User: What is the target?

Reply: It is a DUF4265 domain-containing protein from Corynebacterium, possibly just one domain of it.

User: Where does this 75-residue minibinder sit?

Target: MNQPKRHLRSTPPSPHPSPSPRTASTVRTVTARVDPAPGRPAGVPSESLVTWDIGGGHYVIRSVPVVATHLTHGDIVACSESDGRLFVDELVLHGGGHTIRMLVDENHPGARPGLRDRLAVQLIRSGCVVEKLGHHILAIGVGPDVDSGDIGTLCDSWEDTGVVKVLG

Starting binder: RDDNEQFEDAVSKFFKKFQKLEDNGDFTDDELEKLFDEFEEMFEKFFGKSGDLSDEVLEFFLEFFAYMADLFDKR

Co-folded model of the target and the binder:
Amino acid sequence: MNQPKRHLRSTPPSPHPSPSPRTASTVRTVTARVDPAPGRPAGVPSESLVTWDIGGGHYVIRSVPVVATHLTHGDIVACSESDGRLFVDELVLHGGGHTIRMLVDENHPGARPGLRDRLAVQLIRSGCVVEKLGHHILAIGVGPDVDSGDIGTLCDSWEDTGVVKVLG
Amino acid sequence: RDDNEQFEDAVSKFFKKFQKLEDNGDFTDDELEKLFDEFEEMFEKFFGKSGDLSDEVLEFFLEFFAYMADLFDKR
């Protein structure tokens, strides 16, 4: 038996208990198609998103979209199946959140070991949903109940130190 | 010798290499993980060295990395 494969996109452990499914929710991966950015000749065509199936062809986005930026964590989408894959057809309801994408330079002279993990923990404790991509990227879902001004202040202070780059 | 142009070219070359390997199935998951690690080490050199990569170029990197990571994670 080979060692289990490492995933390049992951969610750090949360200090909060995971919500238990009280309805017939099932985790499903869906594909969001992405139009090329204006003025670019090419771009990536899609992004895979983790969702909860809430019935009736509707799904709640549980990951943090970083390419399909027209969608956010907590949005409800309608999806349809094609060739065994689910594709996003439309946004049904905005969840009221927004996304921050962050690059962390752990090799910066001012960085301490585990910097990205510490930033992720702080954001989670502030009420955000956080995902890691590779070794240097955080994708952050700022829900409607989180004070977005407080999050912005934190991100600005980290960017001022030079160890973090915040992308809008 | 623009760092932005040089980095964009490197991302594009890596993306093309990844697509060929996915299409042919020539590499194991461990070999692909090593390629991603090498790509991220290259990013570290540009990101830490210049600090002047534009937001547009950094978004280009993030989008392509996220796309390739999604494809790799599904393997």
């Amino acid at each position: 038996m080979n060692q289990p494969k490492r995933h390049l996109r992951s969610t750090p452990p949360s200090p909060h208990p995971s919500p238990s499914p009280r309805t017939a929710s099932t985790v499903r991966t869906v594909t969001a198609r992405v139009d090329p950015a204006p003025g670019r000749p090419a771009g990536v065509p899609s992004e895979s998103l983790v969702t909860w199936d809430i019935g009736g062809g509707h799904y709640v986005i549980r990951s943090v979209p970083v390419v399909a930026t027209h969608l956010t964590h907590g949005d409800i989408v309608a999806c349809s199946e094609s060739d065994g894959r689910l594709f996003v057809d439309e946004l049904v309801l905005h969840g009221g959140g927004h996304t921050i994408r962050m690059l962390v330079d752990e090799n910066h002279p001012g960085a301490r070991p585990g910097l990205r993990d510490r930033l992720a923990v702080q954001l989670i404790r502030s009420g955000c949903v956080v995902e890691k991509l590779g070794h240097h990227i955080l994708a952050i879902g700022v829900g409607p109940d989180v004070d977005s001004g407080d999050i912005g202040t934190l991100c600005d202070s980290w960017e001022d130190t030079g160890v973090v780059k915040v992308l809008g | 010798r623009d760092d932005n142009e040089q980095f964009e070219d490197a991302v594009s070359k890596f993306f093309k290499k990844f697509q060929k390997l996915e299409d042919n199935g020539d590499f194991t998951d461990d070999e692909l993980e090593k390629l991603f690690d090498e790509f991220e080490e290259m990013f570290e050199k540009f990101f830490g060295k210049s600090g002047d990569l534009s937001d547009e170029v950094l978004e280009f990197f993030l989008e392509f990395f996220a796309y390739m990571a999604d494809l790799f994670d599904k393997r």

Reply: Its second and third helices cover a site that includes target strand residues Arg101, Leu103, Ile137 and Leu167, plus loops around Leu8, Val44 and His135. All structures and binding effects here are computed, and none is measured.

User: For the first trial, is the L62F/A66V variant predicted to bind weaker or stronger than the start?

Reply: Much weaker, the prediction says. Binder Phe62 keeps leucine's contacts with target Val66, Arg101 and Ile137 and adds Leu103 and Leu167. The binder's new valine settles against target Glu47, Val66 and Val67. Enlarging both side chains may crowd the interface.

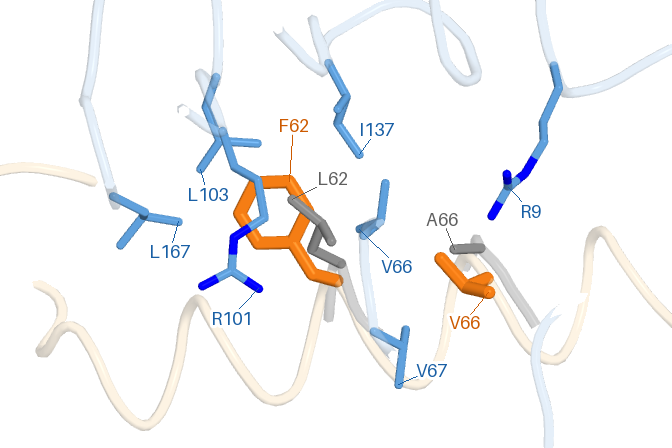
L62F/A66V near target Val66, Arg101 and Leu103, with old side chains gray, new ones orange and target residues blue. Throughout, dashed lines are the polar contacts of just the one model drawn; only those that persist from model to model count as bonds in the text.

User: Is E33Y/R75Y positive, negative or null for predicted affinity?

Reply: Strongly negative, most likely. Both positions keep their hydrogen bonds to the target, and Tyr33 also leans on target Arg6. However, binder Phe72 and Asp73 lose backbone hydrogen bonds to target Lys5, perhaps loosening that end.

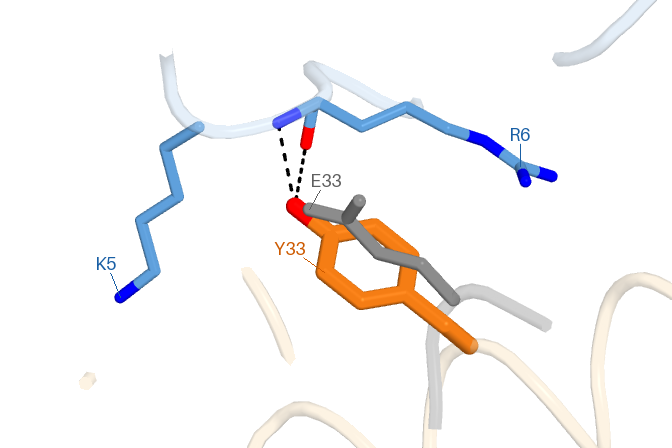
E33Y beside target Lys5 and Arg6.

User: Is binding worse or better with E59Q/K74E?

Reply: Far worse, by prediction. Gln59 reduces a salt bridge with target Arg101 to a hydrogen bond, while Glu74 still bonds to target Ser48. Binder Asp73 also loses contact with target Lys5 and Leu8. Neither mutation can be blamed alone.

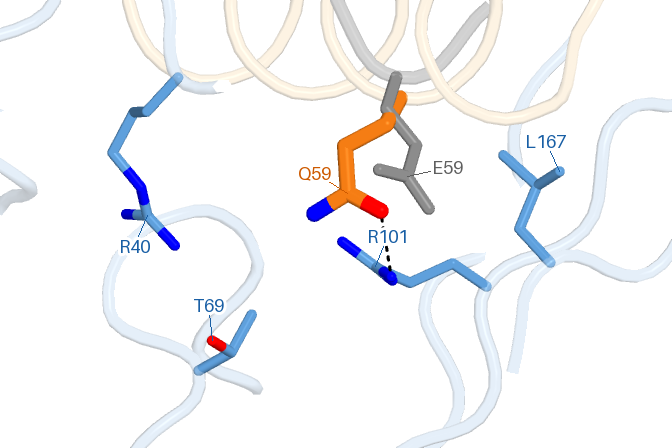
E59Q near target Arg40, Arg101 and Leu167.

User: Does L21M/L71I help or hurt?

Reply: It is predicted to help, and this becomes the working design. Neither position, in the first and third helices respectively, steadily touches the target before or after. The contacts don't explain the gain, though the binder's own packing might.

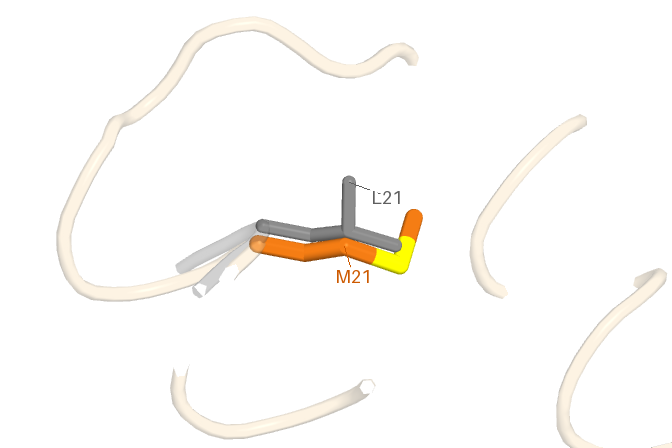
L21M, with no target residue close enough to draw.

User: In which direction does L62F/F72V push binding?

Reply: Sharply downward, in the prediction. Phe62 again reaches target Leu167, while the smaller Val72 keeps target Leu8 but loses its packing and backbone hydrogen bond with Lys5. Crowding at one position and lost contact at the other could both contribute.

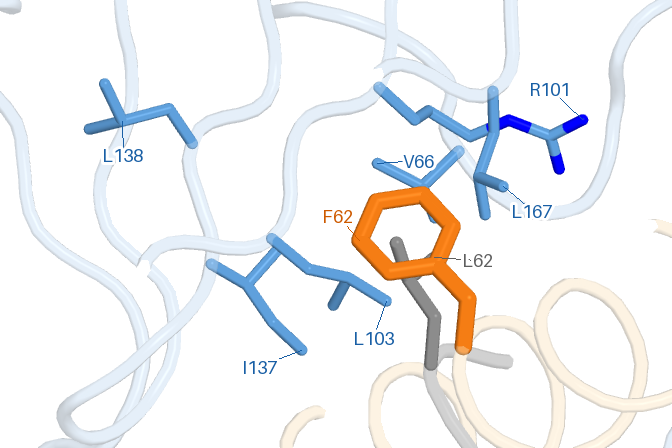
L62F among target Val66, Arg101, Ile137 and Leu167.

User: Is binding preserved, improved or reduced following E59I/F61Y?

Reply: Predicted binding is improved, so both mutations join the working design. Ile59 gives up the salt bridge but lies against target Arg101 and now Leu167, and Tyr61 keeps phenylalanine's contact with target Leu103. Added nonpolar contact may outweigh the lost charge pair, although the tyrosine could also contribute.

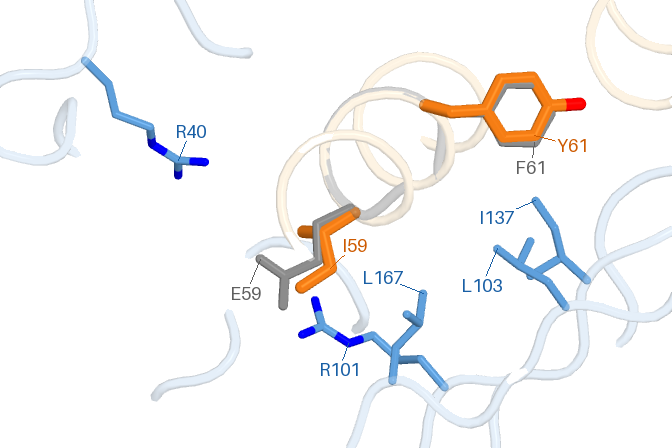
E59I/F61Y by target Arg101, Leu103 and Leu167.

User: Is G51R/L58I expected to bind weaker or stronger than that working design?

Reply: Much weaker, as modelled. Arg51, replacing a loop glycine with no steady contact, only grazes target Asp105 and His108. Ile58 keeps leucine's partners, target Leu103, Lys165 and Leu167, but binder Asp55 loses Leu167. Isoleucine branches nearer the backbone, which may disturb the fit.

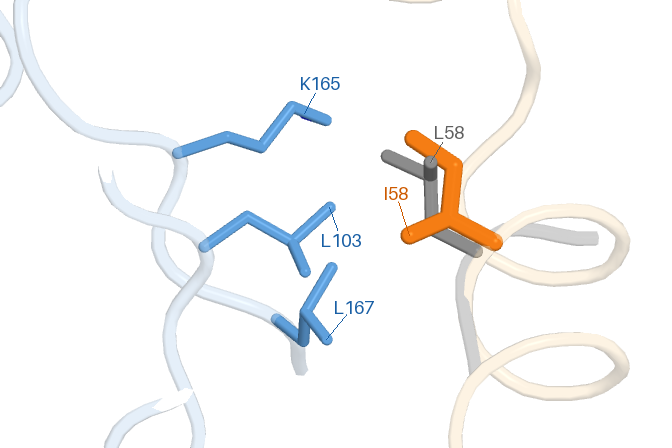
L58I against target Leu103, Lys165 and Leu167.

User: How would you rate F47W/G51R for predicted affinity?

Reply: Null, most likely, so the working design stays. Trp47 keeps target Asp105 and Lys165, trading Val163 for Leu103 and Val104, and Arg51 forms a salt bridge with Asp105. Arginine can evidently be accommodated, casting more suspicion on L58I in the previous trial.

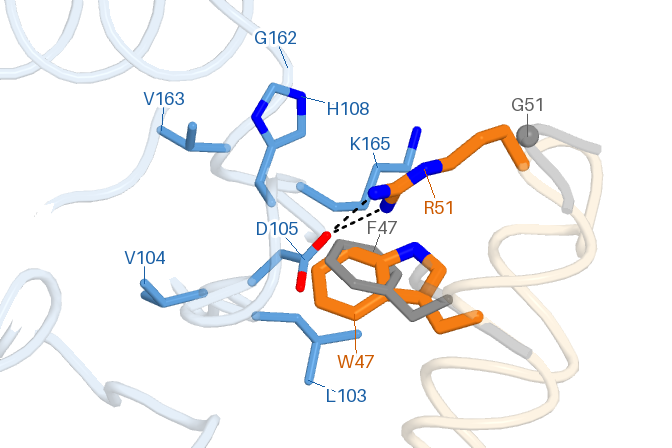
F47W/G51R near target Leu103, Asp105 and Lys165.

User: Is binding worse or better with E63Q/F65E?

Reply: It is expected to be far worse. Gln63 keeps target Val67 and adds a hydrogen bond to Val66's backbone. Glu65 retains only Ile137 of the ring's target partners, losing Leu133 and Gly134, and binder Glu40 loses its bonds to target His135. A charge probably suits this nonpolar patch poorly.

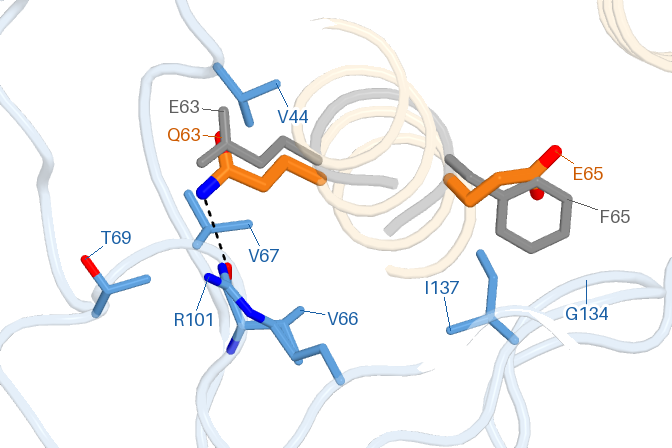
E63Q/F65E near target Val66, Val67, Gly134 and Ile137.

User: Does D29S/L58I help or hurt?

Reply: It hurts predicted binding badly. Position 29 only brushes target Lys5 either way. Ile58 again keeps its partners while binder Asp55 loses target Leu167, and binder Asp70 loses its salt bridge to target Arg9. The repeat suggests that leucine's shape matters at 58.

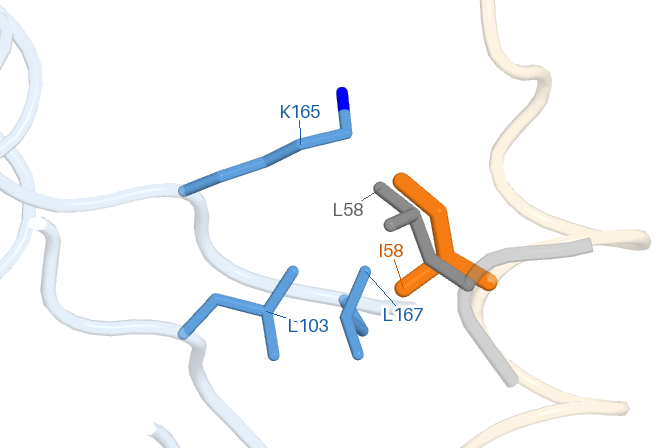
L58I beside target Leu103, Lys165 and Leu167.

User: Which way does F43H/Y67W push binding?

Reply: Steeply downward, as modelled. Binder Phe43 rests on target Leu103 and His136, and Tyr67 on target Val44 and Pro45. The variant cannot be placed reliably, so its contacts are unknown. Histidine's polarity or tryptophan's bulk could be responsible.

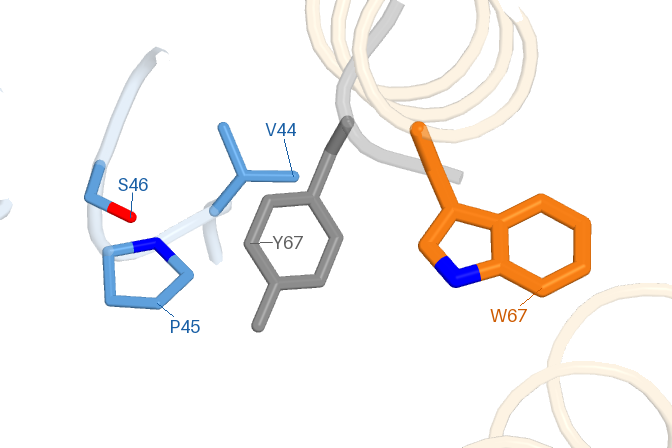
Y67W near target Val44, Pro45 and Ser46, with the variant laid onto the working design's pose.

User: Does Y67Q/D70N preserve, improve or reduce binding?

Reply: It greatly reduces predicted binding. Gln67 leaves target Val44 and Pro45 for Val67. Neutral Asn70 loses aspartate's salt bridge to target Arg9 and its hydrogen bond to Ser48's backbone. Both the ring and the charge plausibly matter.

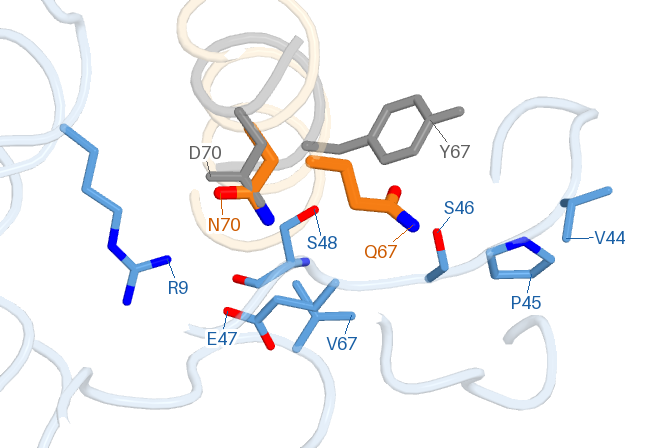
Y67Q/D70N near target Arg9, Val44, Pro45 and Ser48.

User: Is the E40L/R75K variant predicted to bind weaker or stronger?

Reply: Much weaker, by prediction. Binder Glu40 pairs with target Arg6, hydrogen-bonds to His135, and touches Gly134 and His136. Leucine cannot make those polar bonds and holds no steady contact. Lys75 also loses the terminal backbone bond to target Lys5.

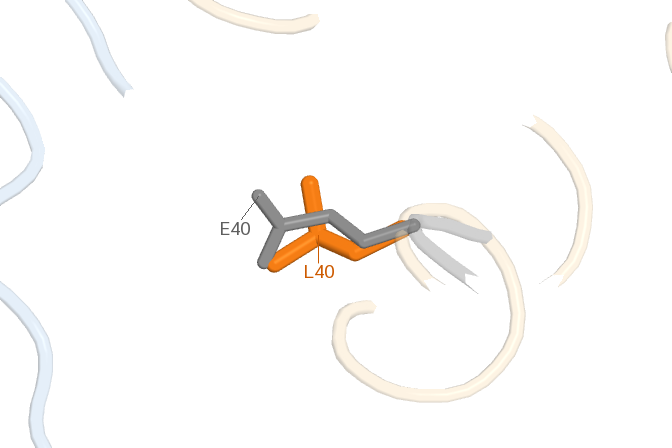
E40L, with the old binder laid onto the new pose and no target residue close enough to draw.

User: Is F47M/L62F positive, negative or null?

Reply: Strongly negative for predicted affinity. Met47 loses the ring's contacts with target Val163 and Lys165 and only skims Asp105. Phe62 again adds target Leu167. Every variant carrying L62F has fared poorly, suggesting the ring is too large, though it never appears alone.

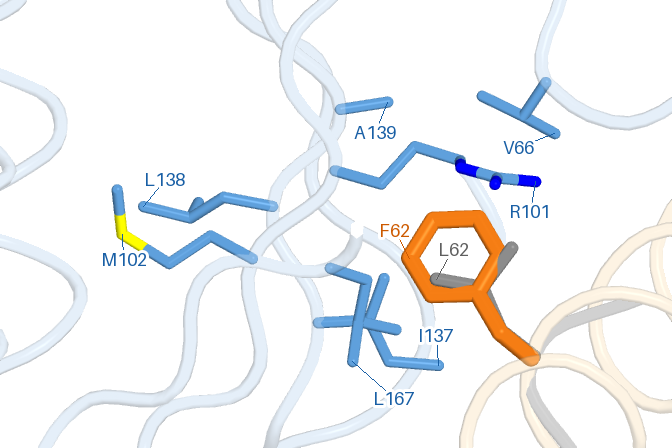
L62F near target Val66, Arg101, Ile137 and Leu167.

User: Is binding worse or better with F43R/D55L?

Reply: Far worse, the prediction says, and no dependable arrangement emerges. Arg43 puts a charge where phenylalanine meets target Leu103, and Leu55 cannot keep aspartate's salt bridge with target Lys165. Either could be costly, and both replacements at 43 are more polar than the original.

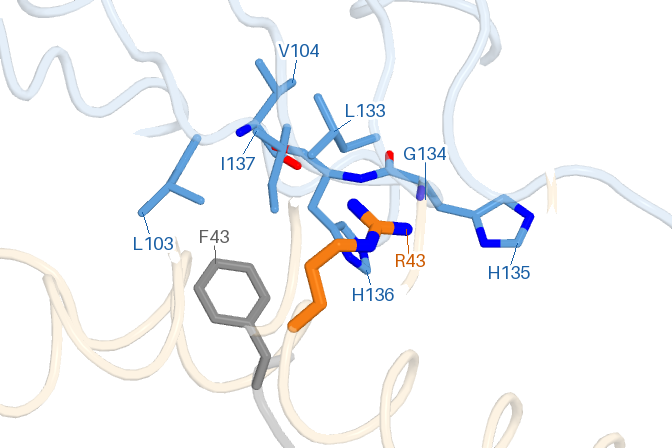
F43R near target Leu103 and His136, with the variant laid onto the working design's pose.

User: Does F65W/A69D help or hurt?

Reply: It is predicted to hurt considerably. Trp65 keeps phenylalanine's partners and adds target His7, while Asp69 keeps alanine's contact with target Leu8 and gains a salt bridge to Arg9. But the binder shifts, and its Glu40 and Phe43 lose target His136 and Leu103, respectively. The larger side chains may displace it.

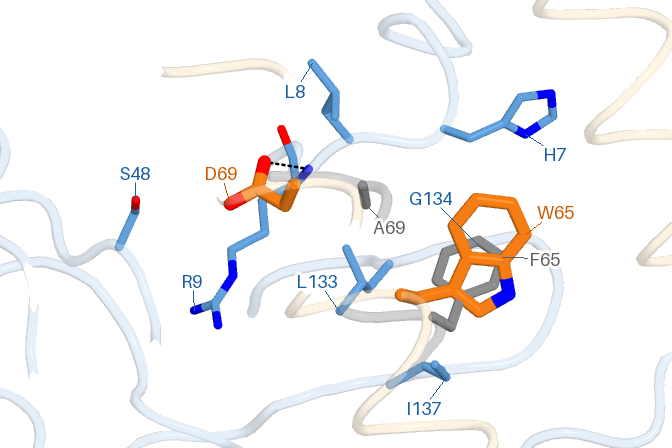
F65W/A69D near target His7, Leu8, Arg9 and Ile137.

User: In which direction does D70N/F72V move binding?

Reply: Downward, by prediction. Asn70 still touches target Ser48 but loses the hydrogen bond there and the Arg9 salt bridge, and Val72 again lets go of target Lys5. The drop is milder than in either mutation's earlier trial, hinting that Y67Q and L62F contributed to those losses.

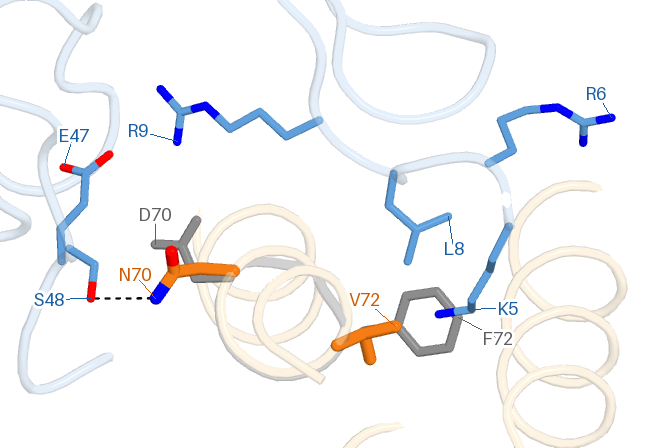
D70N/F72V near target Lys5, Leu8, Arg9 and Ser48.

User: Is binding preserved, improved or reduced following E40D/F47M?

Reply: Reduced, according to the prediction. Asp40 keeps a hydrogen bond to target His135 but loses that residue's backbone, Gly134 and the Arg6 salt bridge, probably because it is shorter. Met47 makes no steady contact, so the loss may be shared.

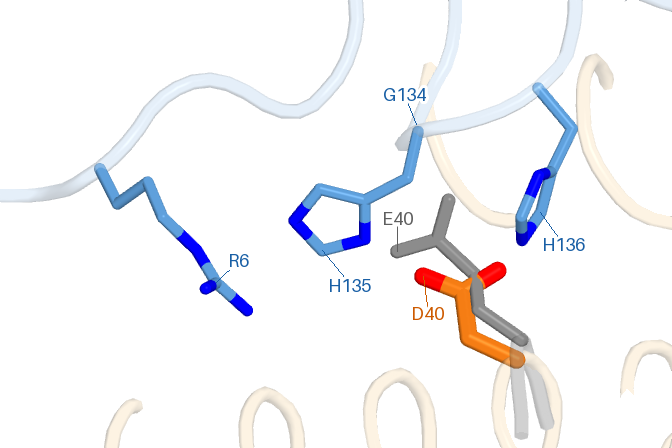
E40D near target Arg6, Gly134, His135 and His136.

User: Which design comes out best?

Reply: The working design, carrying L21M/E59I/F61Y/L71I. It is predicted to bind better than the start, with a confidently modelled interface.

Final binder: RDDNEQFEDAVSKFFKKFQKMEDNGDFTDDELEKLFDEFEEMFEKFFGKSGDLSDEVLIFYLEFFAYMADIFDKR

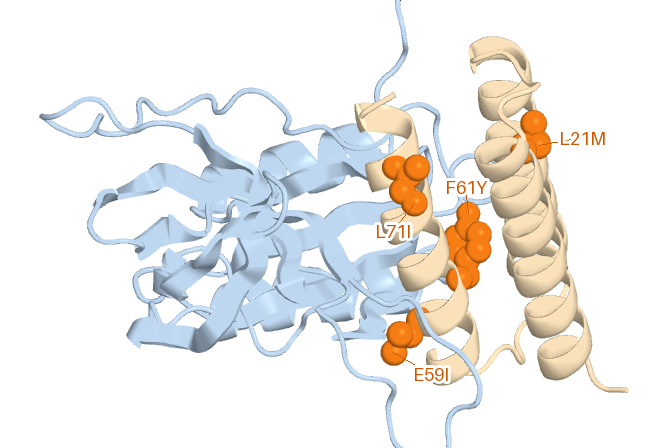
The whole final complex, with the target pale blue, the binder pale orange and side chains that differ from the start as orange spheres.

User: What does this target want from a binder?

Reply: The predictions favor a closely fitted nonpolar center, though paired mutations make each position's role an inference. That means binder Phe43, Leu58, Leu62 and Phe65 over target Leu103, Leu133, Ile137 and Leu167, with Ile59 and Tyr61 alongside. Aromatic rings suit binder positions 47, 67 and 72, facing target Lys165, Pro45 and Lys5, respectively.

Around that center, they favor acidic binder residues: Glu40 reaching target Arg6 and His135, Asp70 pairing with Arg9, and possibly Asp55 with Lys165. They disfavor isoleucine at 58, extra bulk at 62 or 65, polar replacements at 43 or 65, and removing or shortening those acids. Extra contacts alone don't ensure better predicted binding, especially when established ones are displaced.